Target, the flagellar protein FliJ from an unclassified Erythrobacter: MAMARTGRSGRLERIARLRAVDRLRAAESVATSGEQFDRLALLAERSRQLVNDYDSPEKSVTGGMLTYHLAFRGQLAALSHRTRNDAREAERRVEVARGDLAAADRRSEMVDKRLRVERRNAFAAAERKDWHGT

Starting design, an 82-residue minibinder: MEEEEEKEEKKKEKIEKQIEELKKEVEEIKDDINNPESAGKILKVIKKLFPLMVYAPSEYFDELEKIEEAAREIVKKLKKSE

Modelled complex:
């Protein structure tokens, strides 16, 4: 009854391969987004240090020199703010990617379980056939 | 296959060119630290550097970190040279 390449087993094998590809792509997305988050978190800390390392000029600095230093510090602060926001967004992307992987894992495991059952049933049926056909 | 290998090699050549340009810009700023334009120049360097530190292949990260360390030293010197 069951053959090595029955329609159900063949369809399950095709679905299992598709789910394995989906799982692999989801795992790669977690790895990529995780690496990007780690690097952005580092840069957010480094950019915060740049702001902290650059103090305001002494009070004796007046006029255009004071305006110049405040503008530069403002640009460093803007860079730091932008980098922190990028890191927070990257963290959210990691969370989404991890959820996607968990879902892909569940779907792949369900199909793999069904395929293992179908293969055991096909093997058992083939052994009964050999026994009677002898 | 040859087309994908050429694309990848061109990407690496572009990244390596960007890294070399950043190294050169950092050294030029170091040699001219008292120039009034040095603050604007180092900000431009940092804005080019940070995307590379996020997206460039891992094999370039140590070199990029050295550039970042040099850029931070320049920012510290700009404070002192007021």
């Amino acid at each position: 009854m069951a053959m090595a390449r029955t329609g159900r087993s063949g369809r399950l094998e095709r679905i299992a391969r598709l789910r394995a590809v989906d799982r692999l792509r989801a795992a790669e997305s977690v790895a990529t987004s995780g690496e990007q988050f780690d690097r952005l978190a580092l840069l957010a800390e480094r950019s915060r240090q740049l702001v902290n390392d650059y103090d305001s000029p002494e009070k004796s600095v007046t006029g255009g020199m004071l305006t110049y230093h405040l503008a530069f510090r403002g640009q460093l602060a803007a860079l730091s703010h932008r980098t922190r926001n990028d890191a927070r967004e990257a963290e959210r992307r990691v969370e989404v990617a991890r959820g996607d992987l968990a879902a892909a894992d569940r779907r792949s495991e369900m199909v793999d379980k069904r395929l293992r059952v179908e293969r055991r049933n096909a093997f058992a049926a083939a052994e009964r056939k050999d026994w009677h056909g002898t | 296959m040859e087309e994908e290998e050429e694309k990848e090699e061109k990407k690496k050549e572009k990244i390596e060119k960007q890294i070399e340009e950043l190294k050169k810009e950092v050294e030029e700023i170091k040699d001219d630290i008292n120039n009034p334009e040095s603050a604007g120049k180092i900000l431009k360097v940092i804005k080019k550097l940070f995307p590379l530190m996020v997206y460039a292949p891992s094999e370039y990260f140590d070199e990029l970190e050295k550039i970042e360390e040099a850029a931070r030293e320049i920012v510290k010197k700009l404070k002192k040279s007021e």

The site lay along two helical stretches of the target and the loop between them. It offered nonpolar and aromatic side chains, including L43, L50, Y54, M65, Y68 and F72, alongside the charged R39, R46 and D53. The binder met it with its second and third helices.

Every structure and binding outcome here was predicted by computer, and none was measured. Each mutant was made from the incumbent, the best design at that point, and compared with it. From here on, residues belong to the binder unless marked as the target's.

## Mutant 1

Relative to the starting design, N34->E + P51->E + E82->M made a better predicted binder. The C-terminal E82 had only grazed target V61, whereas methionine settled against target Y54, M65, Y68 and H69. A flexible, nonpolar side chain plausibly suited this largely aromatic patch better than a carboxylate. Positions 34 and 51 had no lasting contact before or after, though their contribution could not be excluded. All three replacements were carried forward.

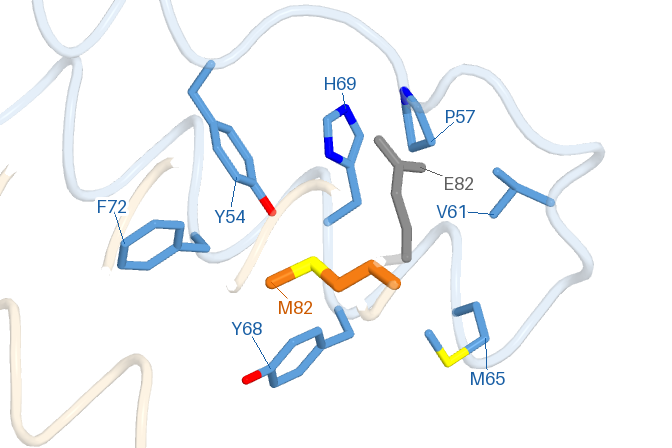
E82->M, with the old side chain gray, the new one orange, and target residues including Y54, M65, Y68 and H69 blue. The close-ups each come from a single predicted structure, whose polar contacts are dashed; the text counts only contacts that most of the models share.

## Mutant 2

For Y55->W + S58->R + K79->N, the computed verdict was neutral for binding. W55 reached target Q36, and N79 kept the contact with target Y54 while hydrogen bonding to the backbone of target D55. R58 gained a salt bridge with target E35, but traded a hydrogen bond to target R39 for a close approach of like charges. Gains and costs may have cancelled, and the incumbent stayed.

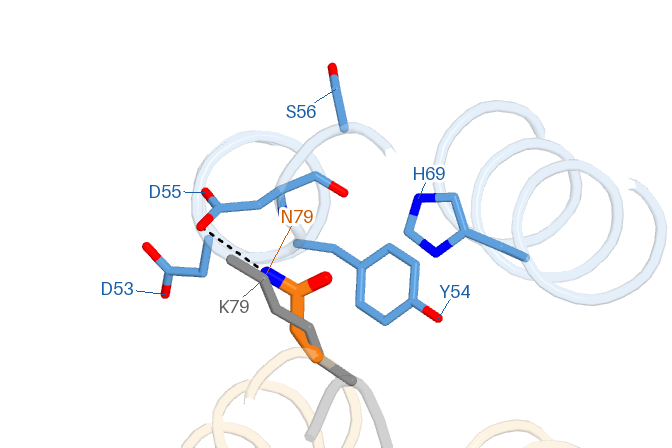
K79->N beside target Y54, D55 and S56.

## Mutant 3

With E63->L + E68->F + L78->Y, predicted binding improved on the incumbent. All three sat in helix 3, with position 63 off the interface. F68 gave up a salt bridge with target R46 to lie against both that arginine and target L50. Y78 kept leucine's contact with target F72 and added target Y54. The rings probably covered more nonpolar surface, though neither was tested alone. This mutant became the incumbent.

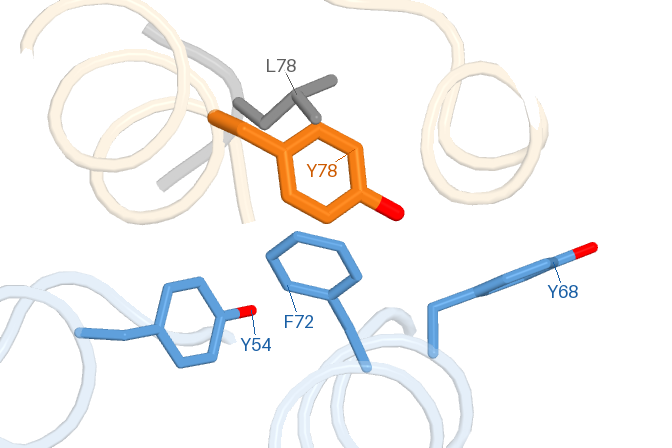
L78->Y with target Y54, Y68 and F72.

## Mutant 4

Computed against the incumbent, F68->S + K79->R + M82->L came out strongly negative for binding. The mutant could not be placed reliably on the target, so its contacts were unknown. Removing the ring that had covered target R46 and L50 was a plausible cost, as was altering the terminal methionine, but the blame could not be divided. Nothing was kept.

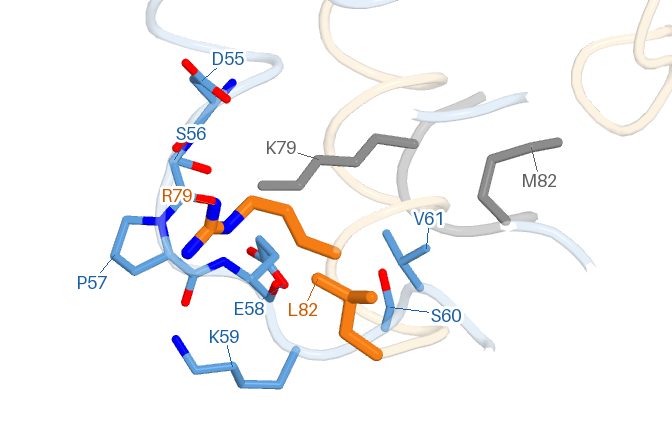
K79->R + M82->L, with the mutant laid onto the earlier design's pose, near target D55 through V61.

## Mutant 5

M53->Y + Y78->K + K80->L gave a binder predicted to be about as tight as the incumbent. In helix 2, Y53 preserved methionine's contacts and added target L42. K78 lost the ring's packing against target Y54 and F72, while L80 lost only a glancing contact with target E58. Either the changes offset one another or each mattered little. The incumbent stood.

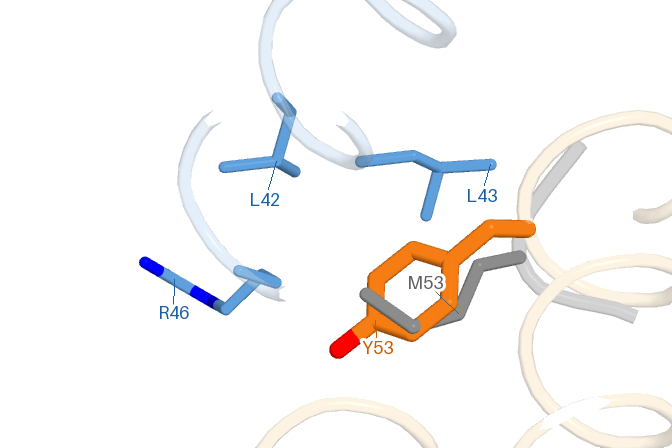
M53->Y beside target L42, L43 and R46.

## Mutant 6

M53->I + K79->R was a predicted improvement on the incumbent. Like methionine, I53 touched target L43 and hydrogen bonded through its backbone to target R39. K79 had bonded to the backbone of target Y54 and S56; arginine bonded to that of target Y54 and K59, and also reached target H69. Its broad guanidinium group may have bridged the target's helix and loop better, although I53 could also have helped. Both replacements were carried forward.

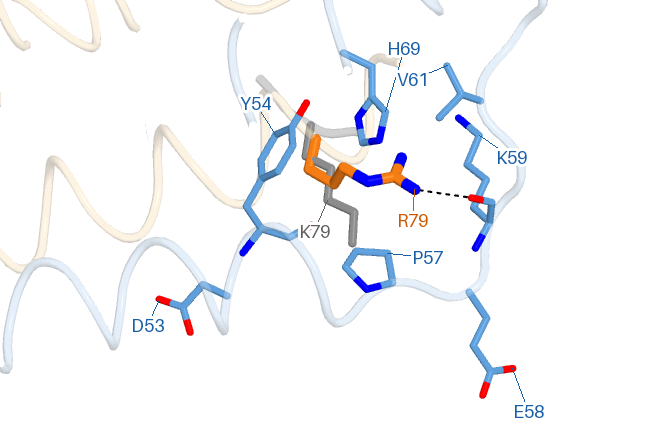
K79->R among target Y54, K59, V61 and H69.

## Mutant 7

Relative to the incumbent, E37->Q + R79->V made a poorer predicted binder. Valine still met target Y54, but its side chain could not donate hydrogen bonds and no longer reached target H69. The backbone bonds between M82 and target T62 also vanished, suggesting that arginine helped position the binder's tail. Q37 lost contact with target Y68, a second possible cost. Neither replacement was kept.

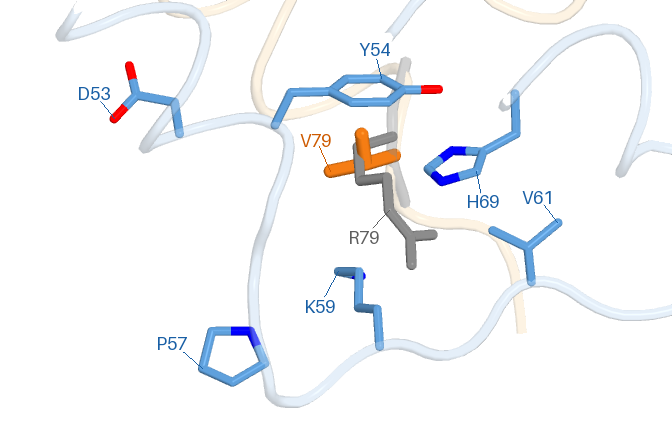
R79->V near target Y54, K59 and H69.

## Mutant 8

The computed verdict on F50->N + F61->L was destabilizing for binding. From helix 2, F50 had spanned both target helices, touching target L43, R46, S47, L79 and T83. The small, polar asparagine retained only target L43. Since L61 still met target R39, the missing ring at position 50 was the likelier cause. The incumbent remained.

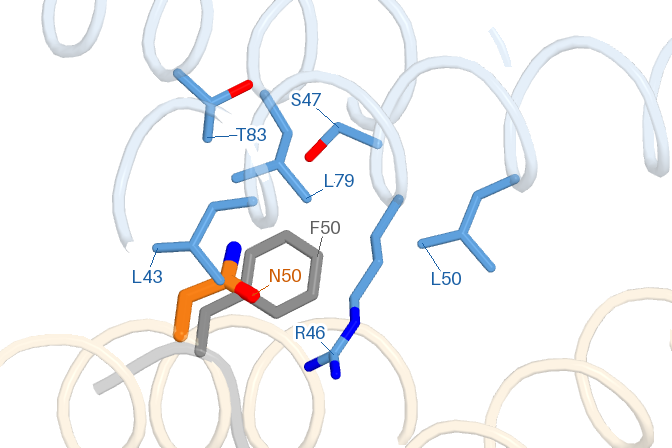
F50->N facing target L43, R46, S47, L79 and T83.

## Mutant 9

With A39->W + F68->L + V75->I, predicted binding weakened. Alanine had touched only target F72, and W39 added target M65, Y68 and H69, while I75 kept valine's partners. L68, however, lost target L50, and P36, F50 and V54 each shed contact elsewhere. The smaller residue at 68, or a shift forced by the bulkier ones, may have outweighed the new packing. The mutant was set aside.

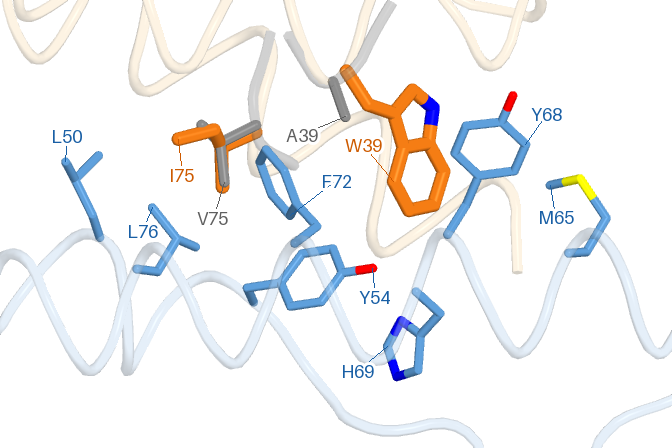
V75->I + A39->W with target L50, Y54, M65, Y68 and F72.

## Mutant 10

For I42->L + F68->L + R79->K, the computed comparison with the incumbent was negative for binding. Each replacement was conservative, yet L42 drew back from target F72 and L68 again missed target L50. K79 only skimmed target Y54 and its surroundings, without arginine's hydrogen bonds. Preserving charge or hydrophobicity apparently did not preserve fit, and the incumbent stayed.

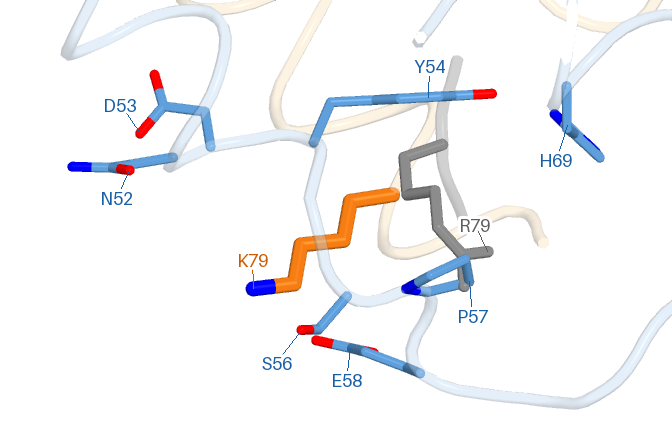
R79->K beside target D53, Y54, S56, E58 and H69.

## Mutant 11

P36->W + L43->Q + A56->S gave a binder predicted to be far looser than the incumbent. W36 still met target M65 and Y68, Q43 added target A71 and F72, and S56 lost a backbone hydrogen bond to target R39. The whole binder also sat differently, so these local contacts explained little. Losing a rigid proline and a nonpolar leucine may have unseated helix 2. Nothing was carried forward.

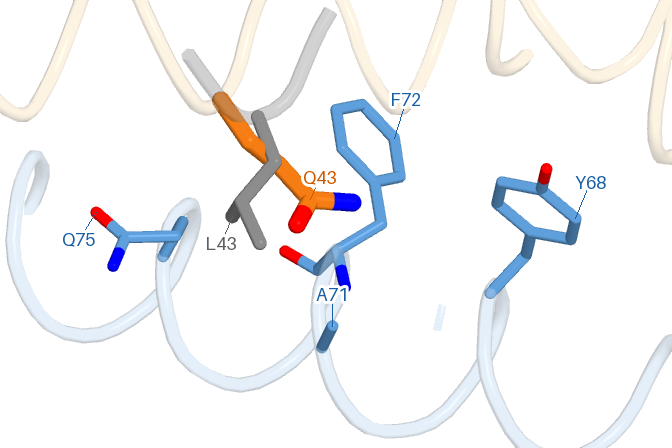
L43->Q, with the old binder laid onto the new pose, beside target Y68, A71, F72 and Q75.

## Mutant 12

F68->S + M82->L was a predicted regression from the incumbent. Serine only brushed target R46 and lost target L50. L82 stayed on the nonpolar patch, but gave up target Y68 and the backbone bonds to target T62. Either loss could have mattered, and neither replacement was kept. This sequence differed from mutant 4 only in having I53, hinting that isoleucine helped it retain a definite pose.

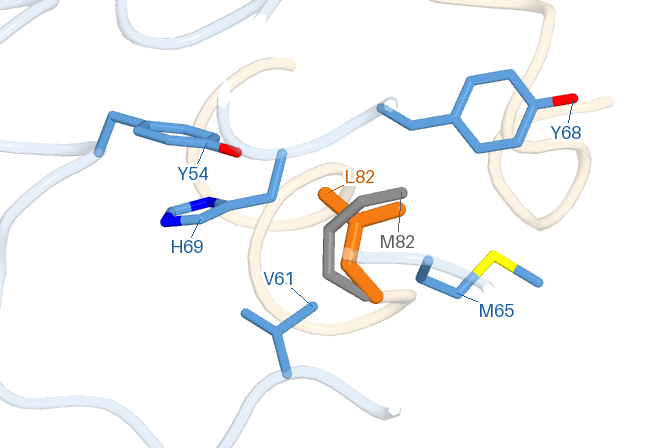
M82->L among target V61, M65, Y68 and H69.

## Mutant 13

Relative to the incumbent, K47->P + F50->H + F61->L made a far poorer predicted binder. P47 removed a positive charge near target R82, but proline lacks the backbone hydrogen bond donor that a helix interior needs, and may have distorted helix 2. The more polar H50 kept only target L43 and L79, while L61 still met target R39. The incumbent stood.

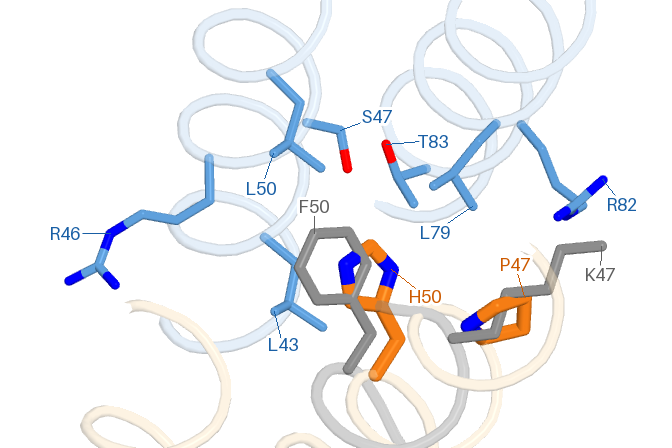
F50->H + K47->P facing target L43, L79, R82 and T83.

## Mutant 14

For S58->E + E65->M + K76->H, the modelled verdict was destabilizing for binding. M65 exchanged a salt bridge with target R46 for contact with target L42. E58 brought negative charge close to target E35, and H76 lost lysine's contact with target D53. Together they probably spoiled the charge match along helix 3, and none was kept.

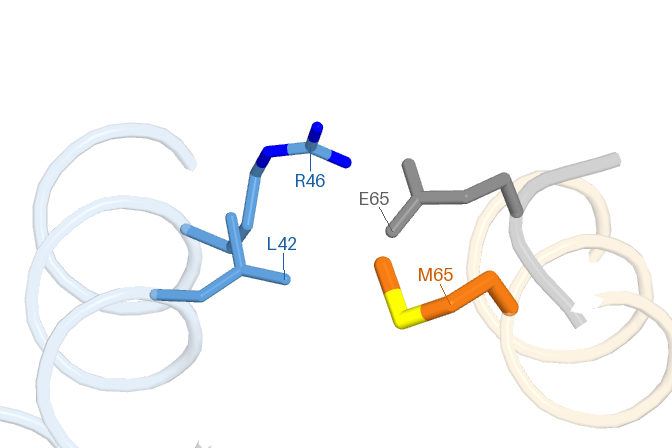
E65->M beside target L42 and R46.

## Mutant 15

With P57->D + F68->Y + K80->W, predicted binding fell below the incumbent's. Y68 retained target R46 and L50 and added hydrogen bonds to target Q49 and the backbone of target R46. However, W80 lost the backbone bond to target K59, and D57 replaced a loop proline without finding a partner. Those changes may have masked an acceptable tyrosine, or its hydroxyl may have been costly to remove from water. The incumbent remained.

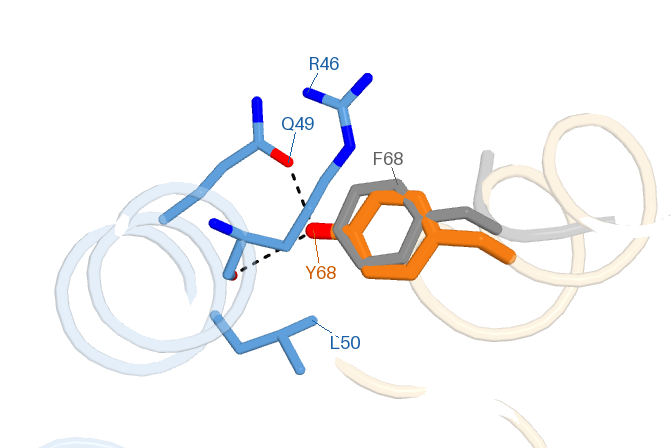
F68->Y with target R46, Q49 and L50.

## Mutant 16

Computed against the incumbent, V26->F + F68->S + M82->L was negative for binding. Position 26, in helix 1, stayed off the interface, and S68 held neither target R46 nor L50. L82 lost target Y68 but this time kept the backbone bonds to target T62. Compared with mutant 12, this pointed to lost side-chain packing as the shared cost. The mutant was dropped.

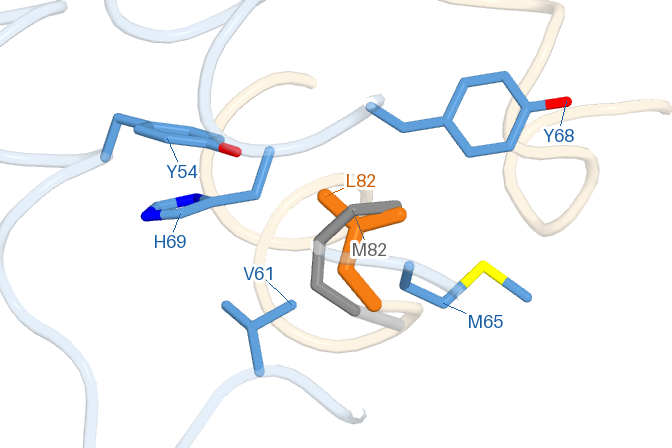
M82->L near target Y54, M65, Y68 and H69.

## Mutant 17

K76->N + M82->S gave a binder expected to be far looser than the incumbent. Serine kept only a faint contact with target M65, losing target T62, Y68 and H69. Nearby R79 let go of target K59 and H69, and N76 eased away from target D53. The tail seemed to need a sizeable nonpolar anchor, though position 76 may have shared the blame. The incumbent stayed.

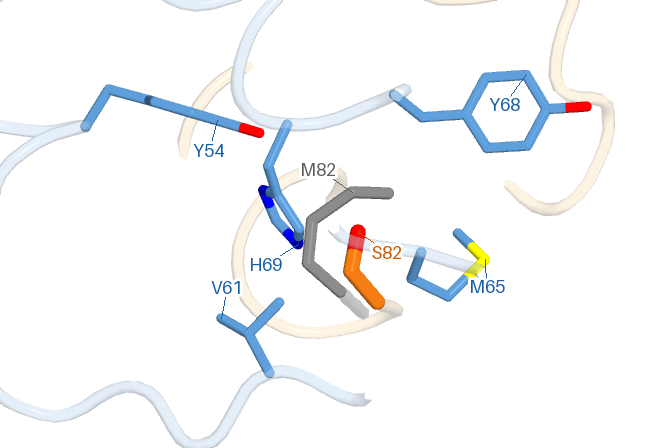
M82->S among target V61, M65, Y68 and H69.

## The final design

The best design overall was mutant 6: MEEEEEKEEKKKEKIEKQIEELKKEVEEIKDDIENPESAGKILKVIKKLFELIVYAPSEYFDLLEKIFEAAREIVKKYRKSM

It carried N34->E + P51->E + M53->I + E63->L + E68->F + L78->Y + K79->R + E82->M. It was predicted to bind far better than the starting design, and its interface was modelled with confidence.

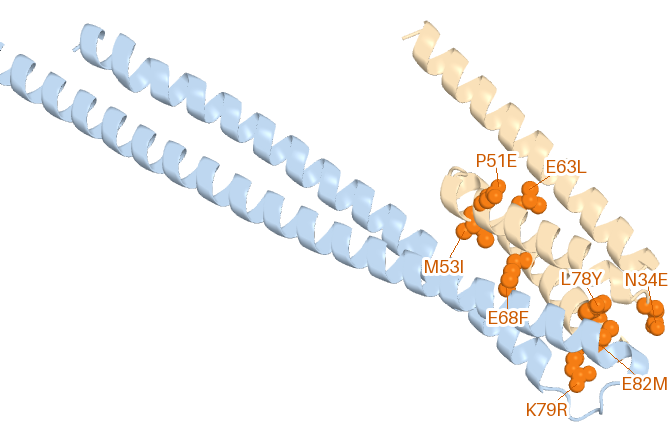
The final complex, with the target pale blue, the binder pale orange, and side chains that differ from the start as orange spheres.

## What the target wanted

The predictions favored large nonpolar side chains at three anchors: F50 across both target helices, F68 over target R46 and L50, and M82 against target M65, Y68 and H69. Around them, they favored R79 hydrogen bonding to the target's backbone, E65 paired with target R46, and the backbone of positions 53, 54 and 56 holding target R39. Position 53 accepted several hydrophobic side chains, and the ring at 78 seemed less essential. Because replacements came in groups, these preferences remained inferences.

The predictions disfavored smaller or more polar residues at the anchors, with even leucine at 68 or 82 appearing only in poorer mutants. They also argued against proline inside helix 2, an acidic residue beside target E35, and trading established packing or backbone hydrogen bonds for new contacts elsewhere.